Interviewer: The target is an SCP domain-containing protein from leotiomyceta: MRGSSAACHVLFFLLWVSATLANPIINEDTRSLEKRAVPPAPTDPTFISTILSRVNVYRNLHSAPPVTWDAGLAQTAKTAATRCSAVHTPNNRYGENIYSFYLIPKTRVPDFNLRLKKGIDWWYGEVRYYDVNNPAPAYHFTQLVWKSTKKIGCSWSPNQCATPNGDYFLVCEFDPQGNQGGQFHVNVLDA

The starting minibinder is: MRRRRLSKEERKALKKLLASILEEKEKLFEEFLKETGDTPEGEKAYEIFFAIMIKEALLINNV

Co-folded model of the target and the binder:
């Protein structure tokens, strides 16, 4: 008589191994990486509040009224950012600022809040080139502080772009459009 | 002894020089961020760099 005791031990061992293989810790790491690699949507409240806070600090320095968020402009910005290109939107009725970045290697997960701030600060830093008689080197700065502009809407590209470096693009659209010839002295005030 | 005031053209040349130096600092810092990634240490380093960069940009504009 060969007893059934060996079958019980094998069954308990297999059940024990199965329970350990279902440990959610393994799945958490994979899901965490995927979640962090996706840019925030243009409807994300932290994305919106970070943009408005940073942009309106710069506008206040230059005595420009604060801008408000416009979801339609954000949708226009998303369409532009989806092109994954530094080329401005053709026939655009809106002011448009573009920023892009990539990490090395391109598989690294960005800090999108850091990169959002850097993009806005990079646009503002063009103030060092500003000359009312030759404003073209500073058009990102002048649009940012353009006095008569009232609304802004921005978006990241929805995913990492298929560019060789795996770029991400940030686009902001501004309404009314700034950077109009002959109007810099009344719309770009001193800090 | 009188301090020499810079001419309009001298101020313009000085602004261009200072702006080019700041641009080189920005390029070097961007290379640092690309290669180190977006870490908490990198973010703190960026905040320090940003505070200095904005002050310099405004000073250059007022030269």
């Amino acid at each position: 008589m060969r007893g059934s005791s060996a079958a019980c031990h094998v069954l308990f061992f297999l059940l024990w191994v199965s329970a350990t293989l279902a440990n959610p810790i393994i799945n958490e790491d994979t899901r965490s990486l995927e979640k962090r690699a996706v840019p925030p949507a243009p409807t994300d409240p932290t994305f919106i509040s970070t943009i408005l806070s940073r942009v309106n600090v710069y506008r206040n320095l230059h005595s420009a009224p604060p801008v408000t968020w416009d979801a339609g402009l954000a949708q226009t910005a998303k369409t532009a950012a989806t092109r994954c290109s530094a080329v401005h939107t053709p026939n655009n009725r809106y002011g448009e600022n573009i920023y892009s970045f990539y990490l090395i290697p391109k598989t690294r997960v960005p800090d999108f809040n850091l990169r959002l701030k850097k993009g806005i600060d990079w646009w503002y830093g063009e103030v060092r080139y500003y000359d009312v008689n030759n404003p073209a080197p500073a058009y990102h700065f002048t649009q940012l502080v353009w006095k008569s502009t009232k609304k802004i809407g921005c978006s990241w590209s929805p995913n990492q772009c298929a560019t060789p470096n795996g770029d991400y693009f940030l686009v902001c659209e501004f309404d009314p459009q700034g950077n109009q010839g002959g109007q810099f002295h009344v719309n770009v005030l001193d800090a | 002894m009188r301090r020499r005031r810079l001419s309009k053209e001298e101020r313009k040349a000085l602004k261009k020089l200072l702006a080019s130096i700041l641009e080189e600092k920005e390029k070097l810092f961007e290379e640092f961020l690309k290669e180190t990634g977006d870490t908490p240490e990198g973010e703190k380093a960026y905040e320090i760099f940003f505070a200095i960069m904005i002050k310099e940009a405004l000073l250059i504009n007022n030269v």

Designer: Every structure and every effect on binding described here comes from a prediction model, with no laboratory measurement behind it.

Interviewer: The first variant is Y46F/L58I, in the binder's second helix. Tyr46 lies against target Leu114 and Lys118 and hydrogen-bonds to Asp121, while binder Leu58 touches target Val127. What happens?

Designer: It is predicted to bind more weakly. Phe46 keeps only target Lys118, and Ile58 shifts to target Tyr124. Losing the hydroxyl that bonds to Asp121 is a plausible cost, though either edit could be responsible.

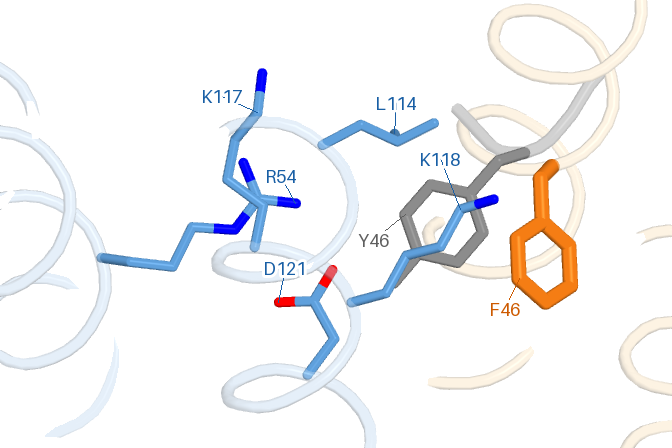
Y46F near target Leu114, Lys118 and Asp121, with the old side chain gray, the new one orange and target residues blue. Only one of the repeated predictions is pictured each time, with dashes for its possible hydrogen bonds; the discussion ignores those that don't recur across predictions.

Interviewer: What about F50Y/I60H? In the same helix, Phe50 rests against target Arg54, Tyr58 and Asp121, and Ile60 against target Arg128.

Designer: That brings a large predicted loss, and the binder cannot be placed reliably. The added hydroxyl may crowd its site, or histidine may suit the arginine less well than isoleucine does.

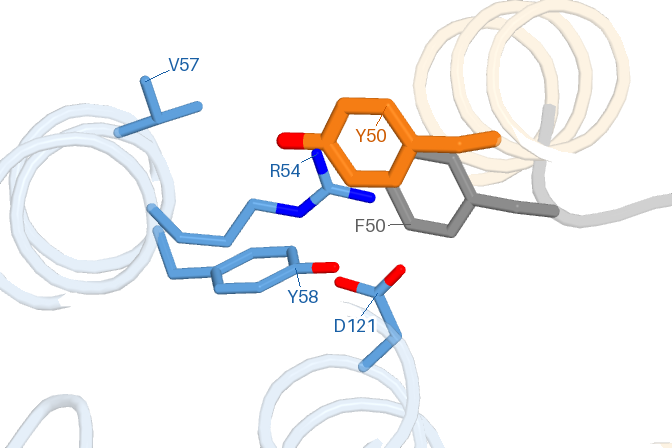
F50Y beside target Arg54, Val57, Tyr58 and Asp121.

Interviewer: E26Y replaces a glutamate in the binder's first helix that forms a salt bridge with target Arg128. How does it fare?

Designer: The result is a predicted loss. Tyr26 lies against target Trp122 and Arg128, and binder Glu23 takes over the salt bridge, but binder Glu30 loses its bridge to target Arg115. Aromatic packing apparently does not make up for the disturbed charge pairs.

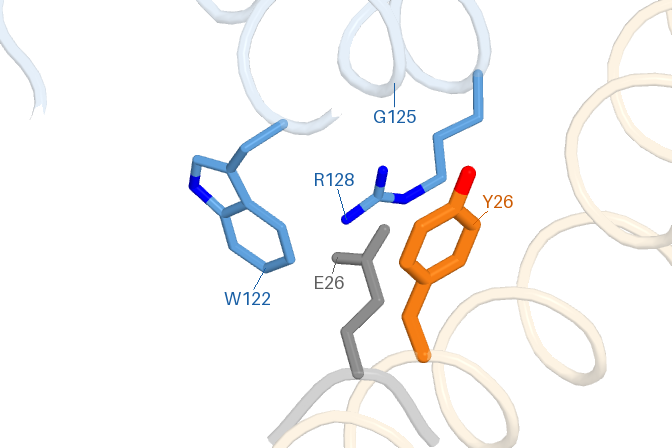
E26Y with target Trp122, Gly125 and Arg128.

Interviewer: And L22D/M53H? Binder Leu22 leans on target Arg128 from the first helix, while Met53 grazes target Asp121, Gly125 and Arg128 from the second.

Designer: This variant is predicted to bind far more weakly, with no dependable bound arrangement. Both edits make hydrophobic side chains polar, which could spoil packing around Arg128 or between the binder's helices.

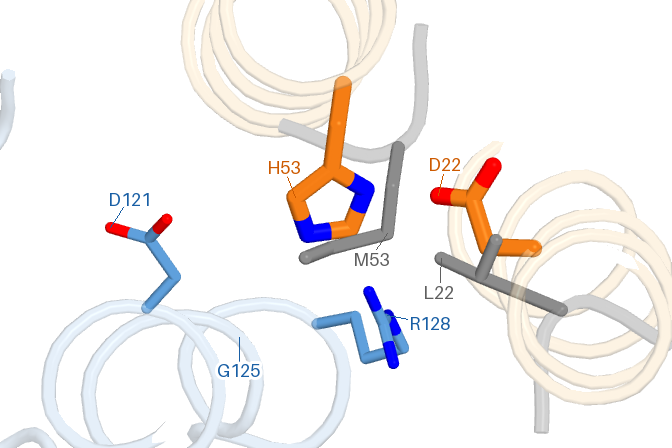
L22D and M53H near target Asp121, Gly125 and Arg128.

Interviewer: D38F changes the binder's loop. Asp38 touches target Leu103, Pro110, Asp111 and Leu114, hydrogen-bonds to the Asp111 backbone and forms a salt bridge with Arg115. What follows?

Designer: A large predicted loss follows, and the binder's position becomes uncertain. A phenyl ring can make neither the hydrogen bond nor the salt bridge, and it is probably too bulky for this site.

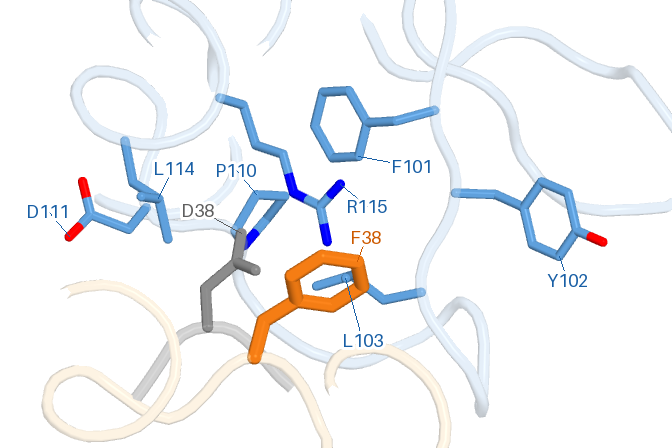
D38F, overlaid on the earlier design's pose, among target Leu103, Pro110, Asp111, Leu114 and Arg115.

Interviewer: E26D keeps the charge that pairs with target Arg128, on a side chain one carbon shorter. Does that matter?

Designer: The variant is predicted to bind much more weakly. Asp26 still reaches Arg128, but hydrogen bonds to target Tyr129, Tyr102 and Arg108 disappear elsewhere. Holding the bridge with a shorter arm may pull the binder out of alignment.

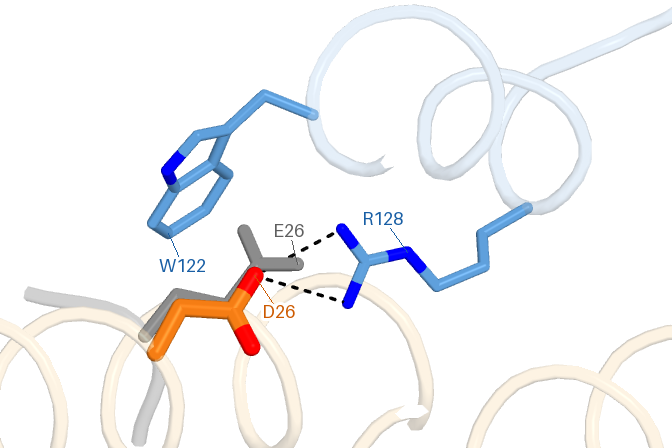
E26D beside target Trp122 and Arg128.

Interviewer: What does K12I do? Lys12, in the binder's first helix, has no lasting contact with the target.

Designer: Predicted binding is essentially unchanged, and the edit is not kept. Ile12 finds no steady partner either. Binder Ala19 lets go of target Arg128, and binder Glu23 loses its hydrogen bond to target Tyr129, suggesting that those contacts matter little.

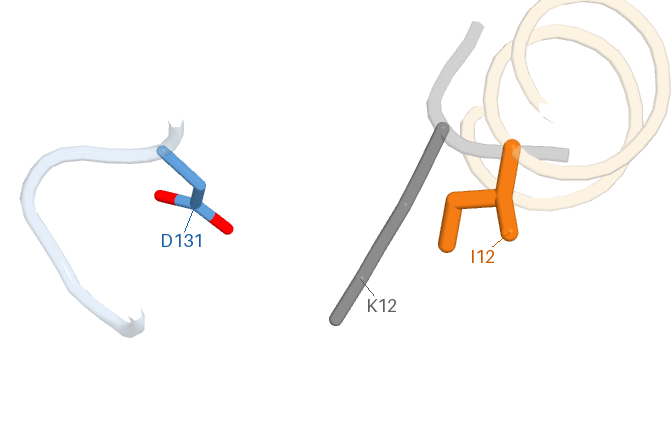
K12I with target Asp131.

Interviewer: D38M/F50R changes both the loop aspartate that pairs with target Arg115 and the ring that meets target Arg54, Tyr58 and Asp121. What comes of it?

Designer: The predicted loss is large, and no trustworthy complex emerges. Methionine lacks the aspartate's charge, and Arg50 might be repelled by target Arg54. The result fits a need for Asp38, without isolating it.

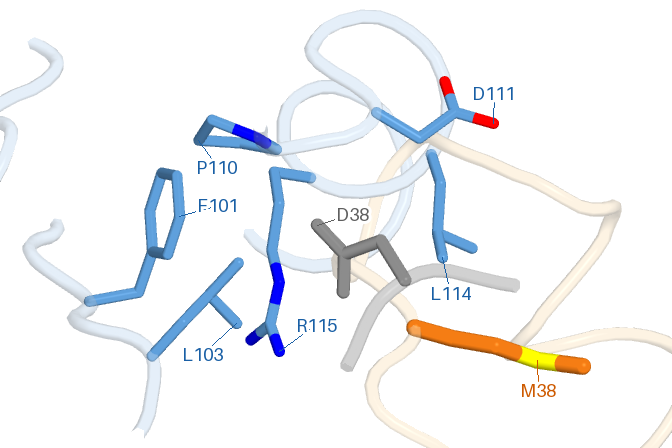
D38M, superimposed on the earlier design's pose, near target Leu103, Asp111, Leu114 and Arg115.

Interviewer: E35I/T36E sits at the end of the binder's first helix, where both old residues hydrogen-bond through their backbones to target Arg108. What is the effect?

Designer: It is predicted to bind far more weakly, and its placement is unresolved. Side chains influence backbone shape, so these edits may distort the turn into the loop, although their separate effects are unknown.

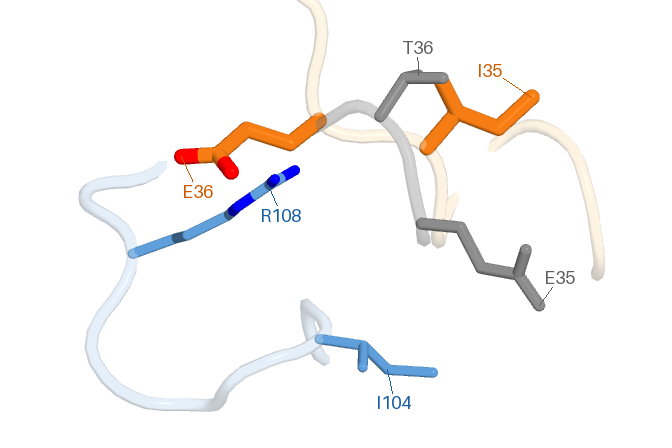
E35I and T36E, laid onto the earlier design's pose, with target Ile104 and Arg108.

Interviewer: And K34M? Binder Lys34 touches target Tyr102 and Ile104, with a hydrogen bond to the first and a backbone-to-backbone bond with the second.

Designer: That gives a predicted loss. Met34 trades those contacts for a backbone hydrogen bond to target Arg108, and binder Asp38 slips away from target Leu103 and Leu114. Lysine's polar tip probably helps seat this end of the binder.

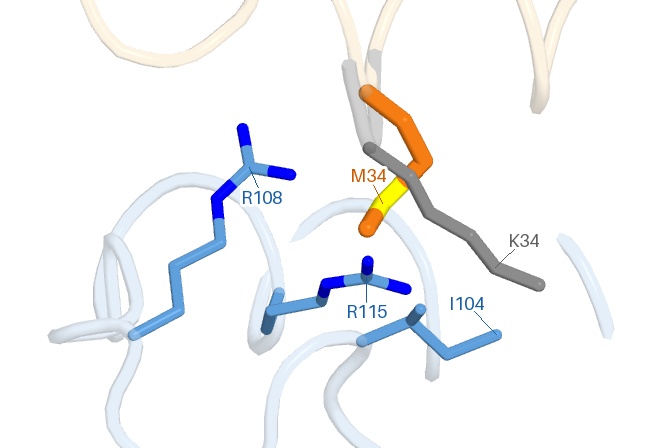
K34M near target Ile104, Arg108 and Arg115, with the old binder overlaid on the new pose.

Interviewer: L22E puts an acid where the binder's leucine rests against target Arg128. How does that turn out?

Designer: There is a large predicted loss, with no reliable docking to inspect. Together with the variant containing L22D, it suggests that position 22 needs hydrophobic packing, even with a positive charge nearby.

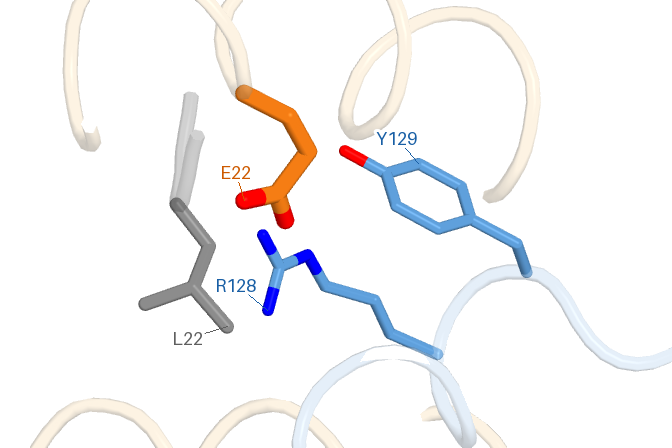
L22E, placed on the earlier design's pose, beside target Arg128 and Tyr129.

Interviewer: What about E26L/Y46F? Binder Glu26 pairs with target Arg128, and binder Tyr46 hydrogen-bonds to target Asp121.

Designer: The pair is predicted to bind much more weakly, and the model settles on no clear arrangement. Each edit removes a polar group that may help orient a helix, but neither can be assigned the loss alone.

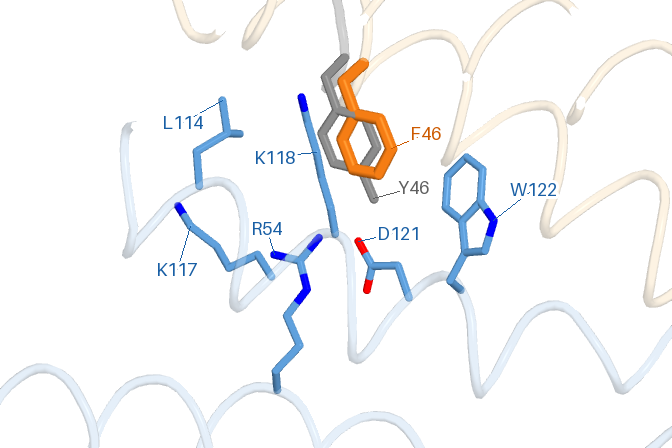
Y46F among target Leu114, Lys118, Asp121 and Trp122.

Interviewer: P40K/N62K places lysines at opposite ends of the binder's second helix. Neither old residue has a steady target partner. What happens?

Designer: This is a predicted gain, and the variant becomes the parent sequence. Lys40 makes no lasting contact, and Lys62 only brushes target Ala191. Elsewhere, binder Lys34 adds packing against target Leu103, and binder Tyr46 against target Asp121. The new lysines' contacts do not explain the gain; a change in helix shape or overall charge might.

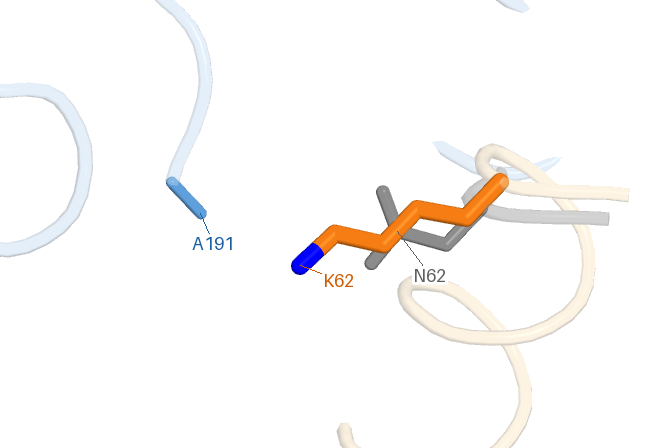
N62K with target Ala191.

Interviewer: On that parent sequence, F50S swaps the ring lying against target Arg54, Tyr58 and Asp121 for a small polar group. What is the outcome?

Designer: It is predicted to bind more tightly, so F50S is carried forward too. Ser50 only skims target Arg54 and Asp121, while binder Leu33 gains contact with target Arg115 and binder Lys34 leaves target Leu103. A small polar residue may suit this charged patch better than a ring. That would fit the variants with bulky Tyr50 and Arg50, though each carries a second edit.

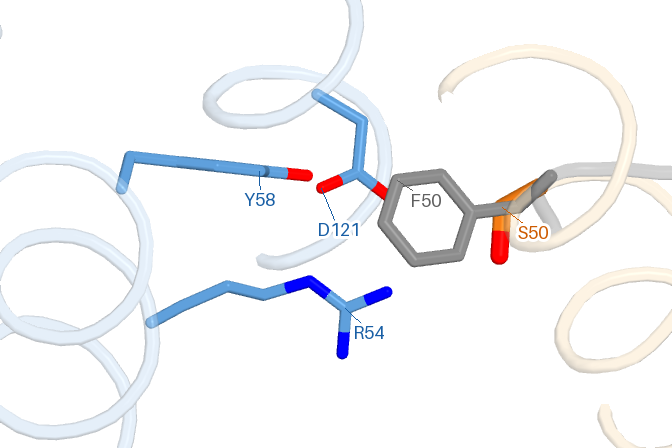
F50S beside target Arg54, Tyr58 and Asp121.

Interviewer: K55A changes a lysine in the binder's second helix that has no persistent target contact. How does it do?

Designer: The predicted loss is large. Ala55 also stays off the target, yet the interface rearranges: binder Leu33 leaves target Arg115 and Lys118, binder Lys34 loses its bond to target Tyr102, and binder Asp38 picks up target Arg36 and Arg108. Local contacts offer no explanation, though Lys55 may support the binder's own structure.

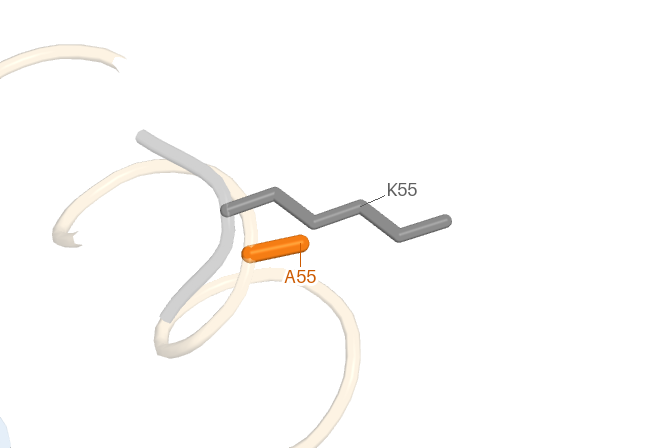
K55A, with no target residue close enough to be drawn.

Interviewer: And I48A/S50F? In the binder's second helix, Ile48 has no regular target contact, and Ser50 lightly touches target Arg54 and Asp121.

Designer: That variant is predicted to bind far more weakly. Ala48 gains no partner, Phe50 meets target Asp121, and binder Glu30 and Leu33 lose packing against target Lys118. Restoring the ring presumably undoes the serine's benefit, and trimming Ile48 may also loosen the helix pair.

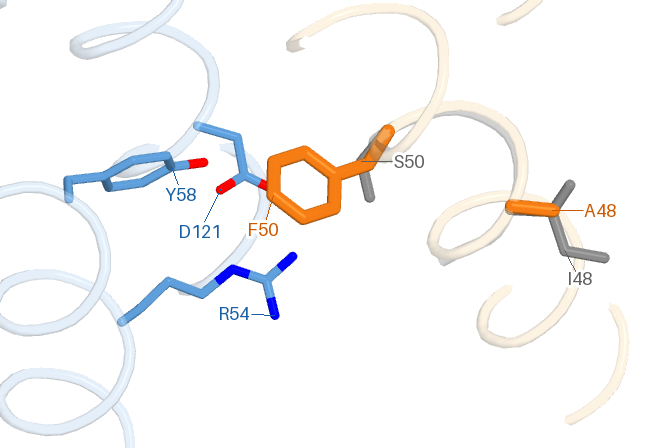
I48A and S50F with target Arg54, Tyr58 and Asp121.

Interviewer: A57Y enlarges a second-helix residue that just reaches target Gly125, Val127 and Arg128. What does the prediction say?

Designer: It shows a large predicted loss. Tyr57 presses against all of those and target Tyr124, and hydrogen-bonds to Arg128. However, binder Ile54 loses target Tyr124, binder Leu58 loses target Val127, and binder Asn61 loses its bond to that valine's backbone. The ring seems to make its own contacts by wedging its neighbors away.

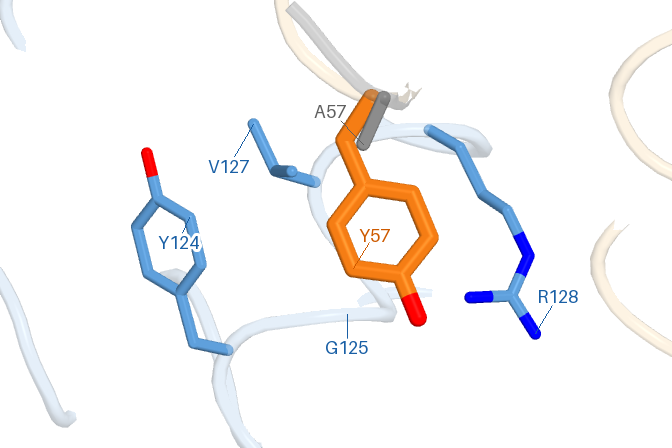
A57Y near target Tyr124, Gly125, Val127 and Arg128, with the old binder laid onto the new pose.

Interviewer: What does E26D do in the current parent sequence, where binder Glu26 still pairs with target Arg128?

Designer: It is predicted to bind more weakly. This time Asp26 abandons Arg128, forming a salt bridge with target Lys118 and touching Trp122. Both aspartate variants suggest that glutamate's reach matters along with its charge.

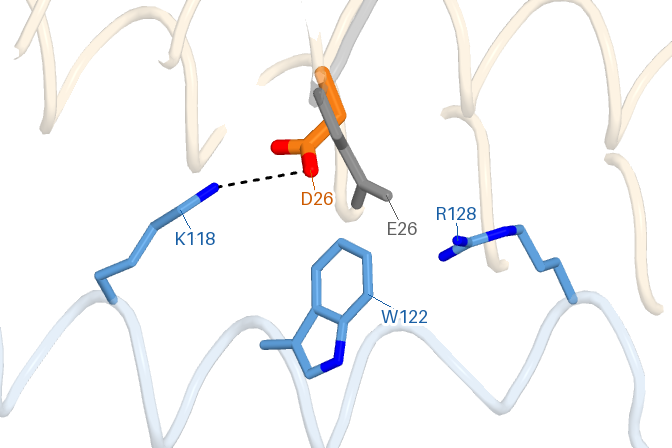
E26D with target Lys118, Trp122 and Arg128.

Interviewer: Which design comes out best overall?

Designer: The one carrying P40K/F50S/N62K, which has a confidently modelled interface and a large predicted gain over the start. Its sequence is: MRRRRLSKEERKALKKLLASILEEKEKLFEEFLKETGDTKEGEKAYEIFSAIMIKEALLINKV

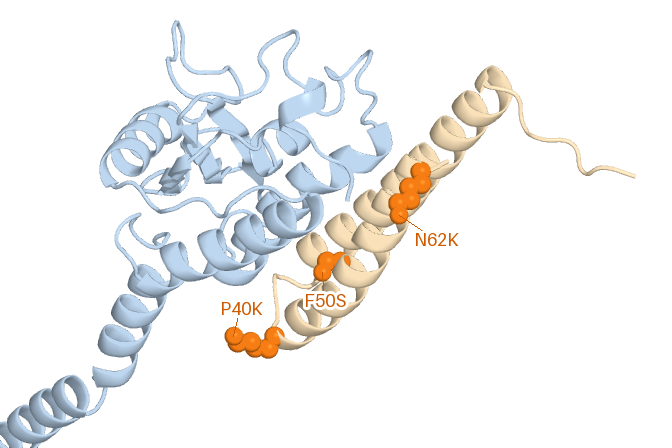
The whole final complex, with the target pale blue, the binder pale orange and the P40K/F50S/N62K side chains as orange spheres.

Interviewer: So what does this target want from a binder?

Designer: The predictions favor acids placed precisely against its basic surface. Binder Glu26 pairs with target Arg128, Glu30 with target Arg115 and Lys118, and the loop's compact Asp38 with target Arg115. In the final model, binder Glu43 and Glu47 also pair with target Lys117.

Around those charges, they favor hydrophobic side chains: binder Leu22 and Ile60 against target Arg128, Leu33 against target Leu114, Arg115 and Lys118, Ile54 against target Tyr58 and Tyr124, and Leu58 against target Val127. They also favor keeping the hydrogen bonds from binder Lys34 to target Tyr102, from Tyr46 to target Asp121, and from the backbone at positions 35 and 36 to target Arg108.

Interviewer: And what should a binder avoid?

Designer: The predictions argue against bulk at binder positions 50 and 57, where serine and alanine do best among the residues tried. They also disfavor an acid at position 22, a shorter or uncharged side chain at 26, and a hydrophobic one at 38. Finally, they favor keeping Lys55, which appears to matter even without a steady contact with the target.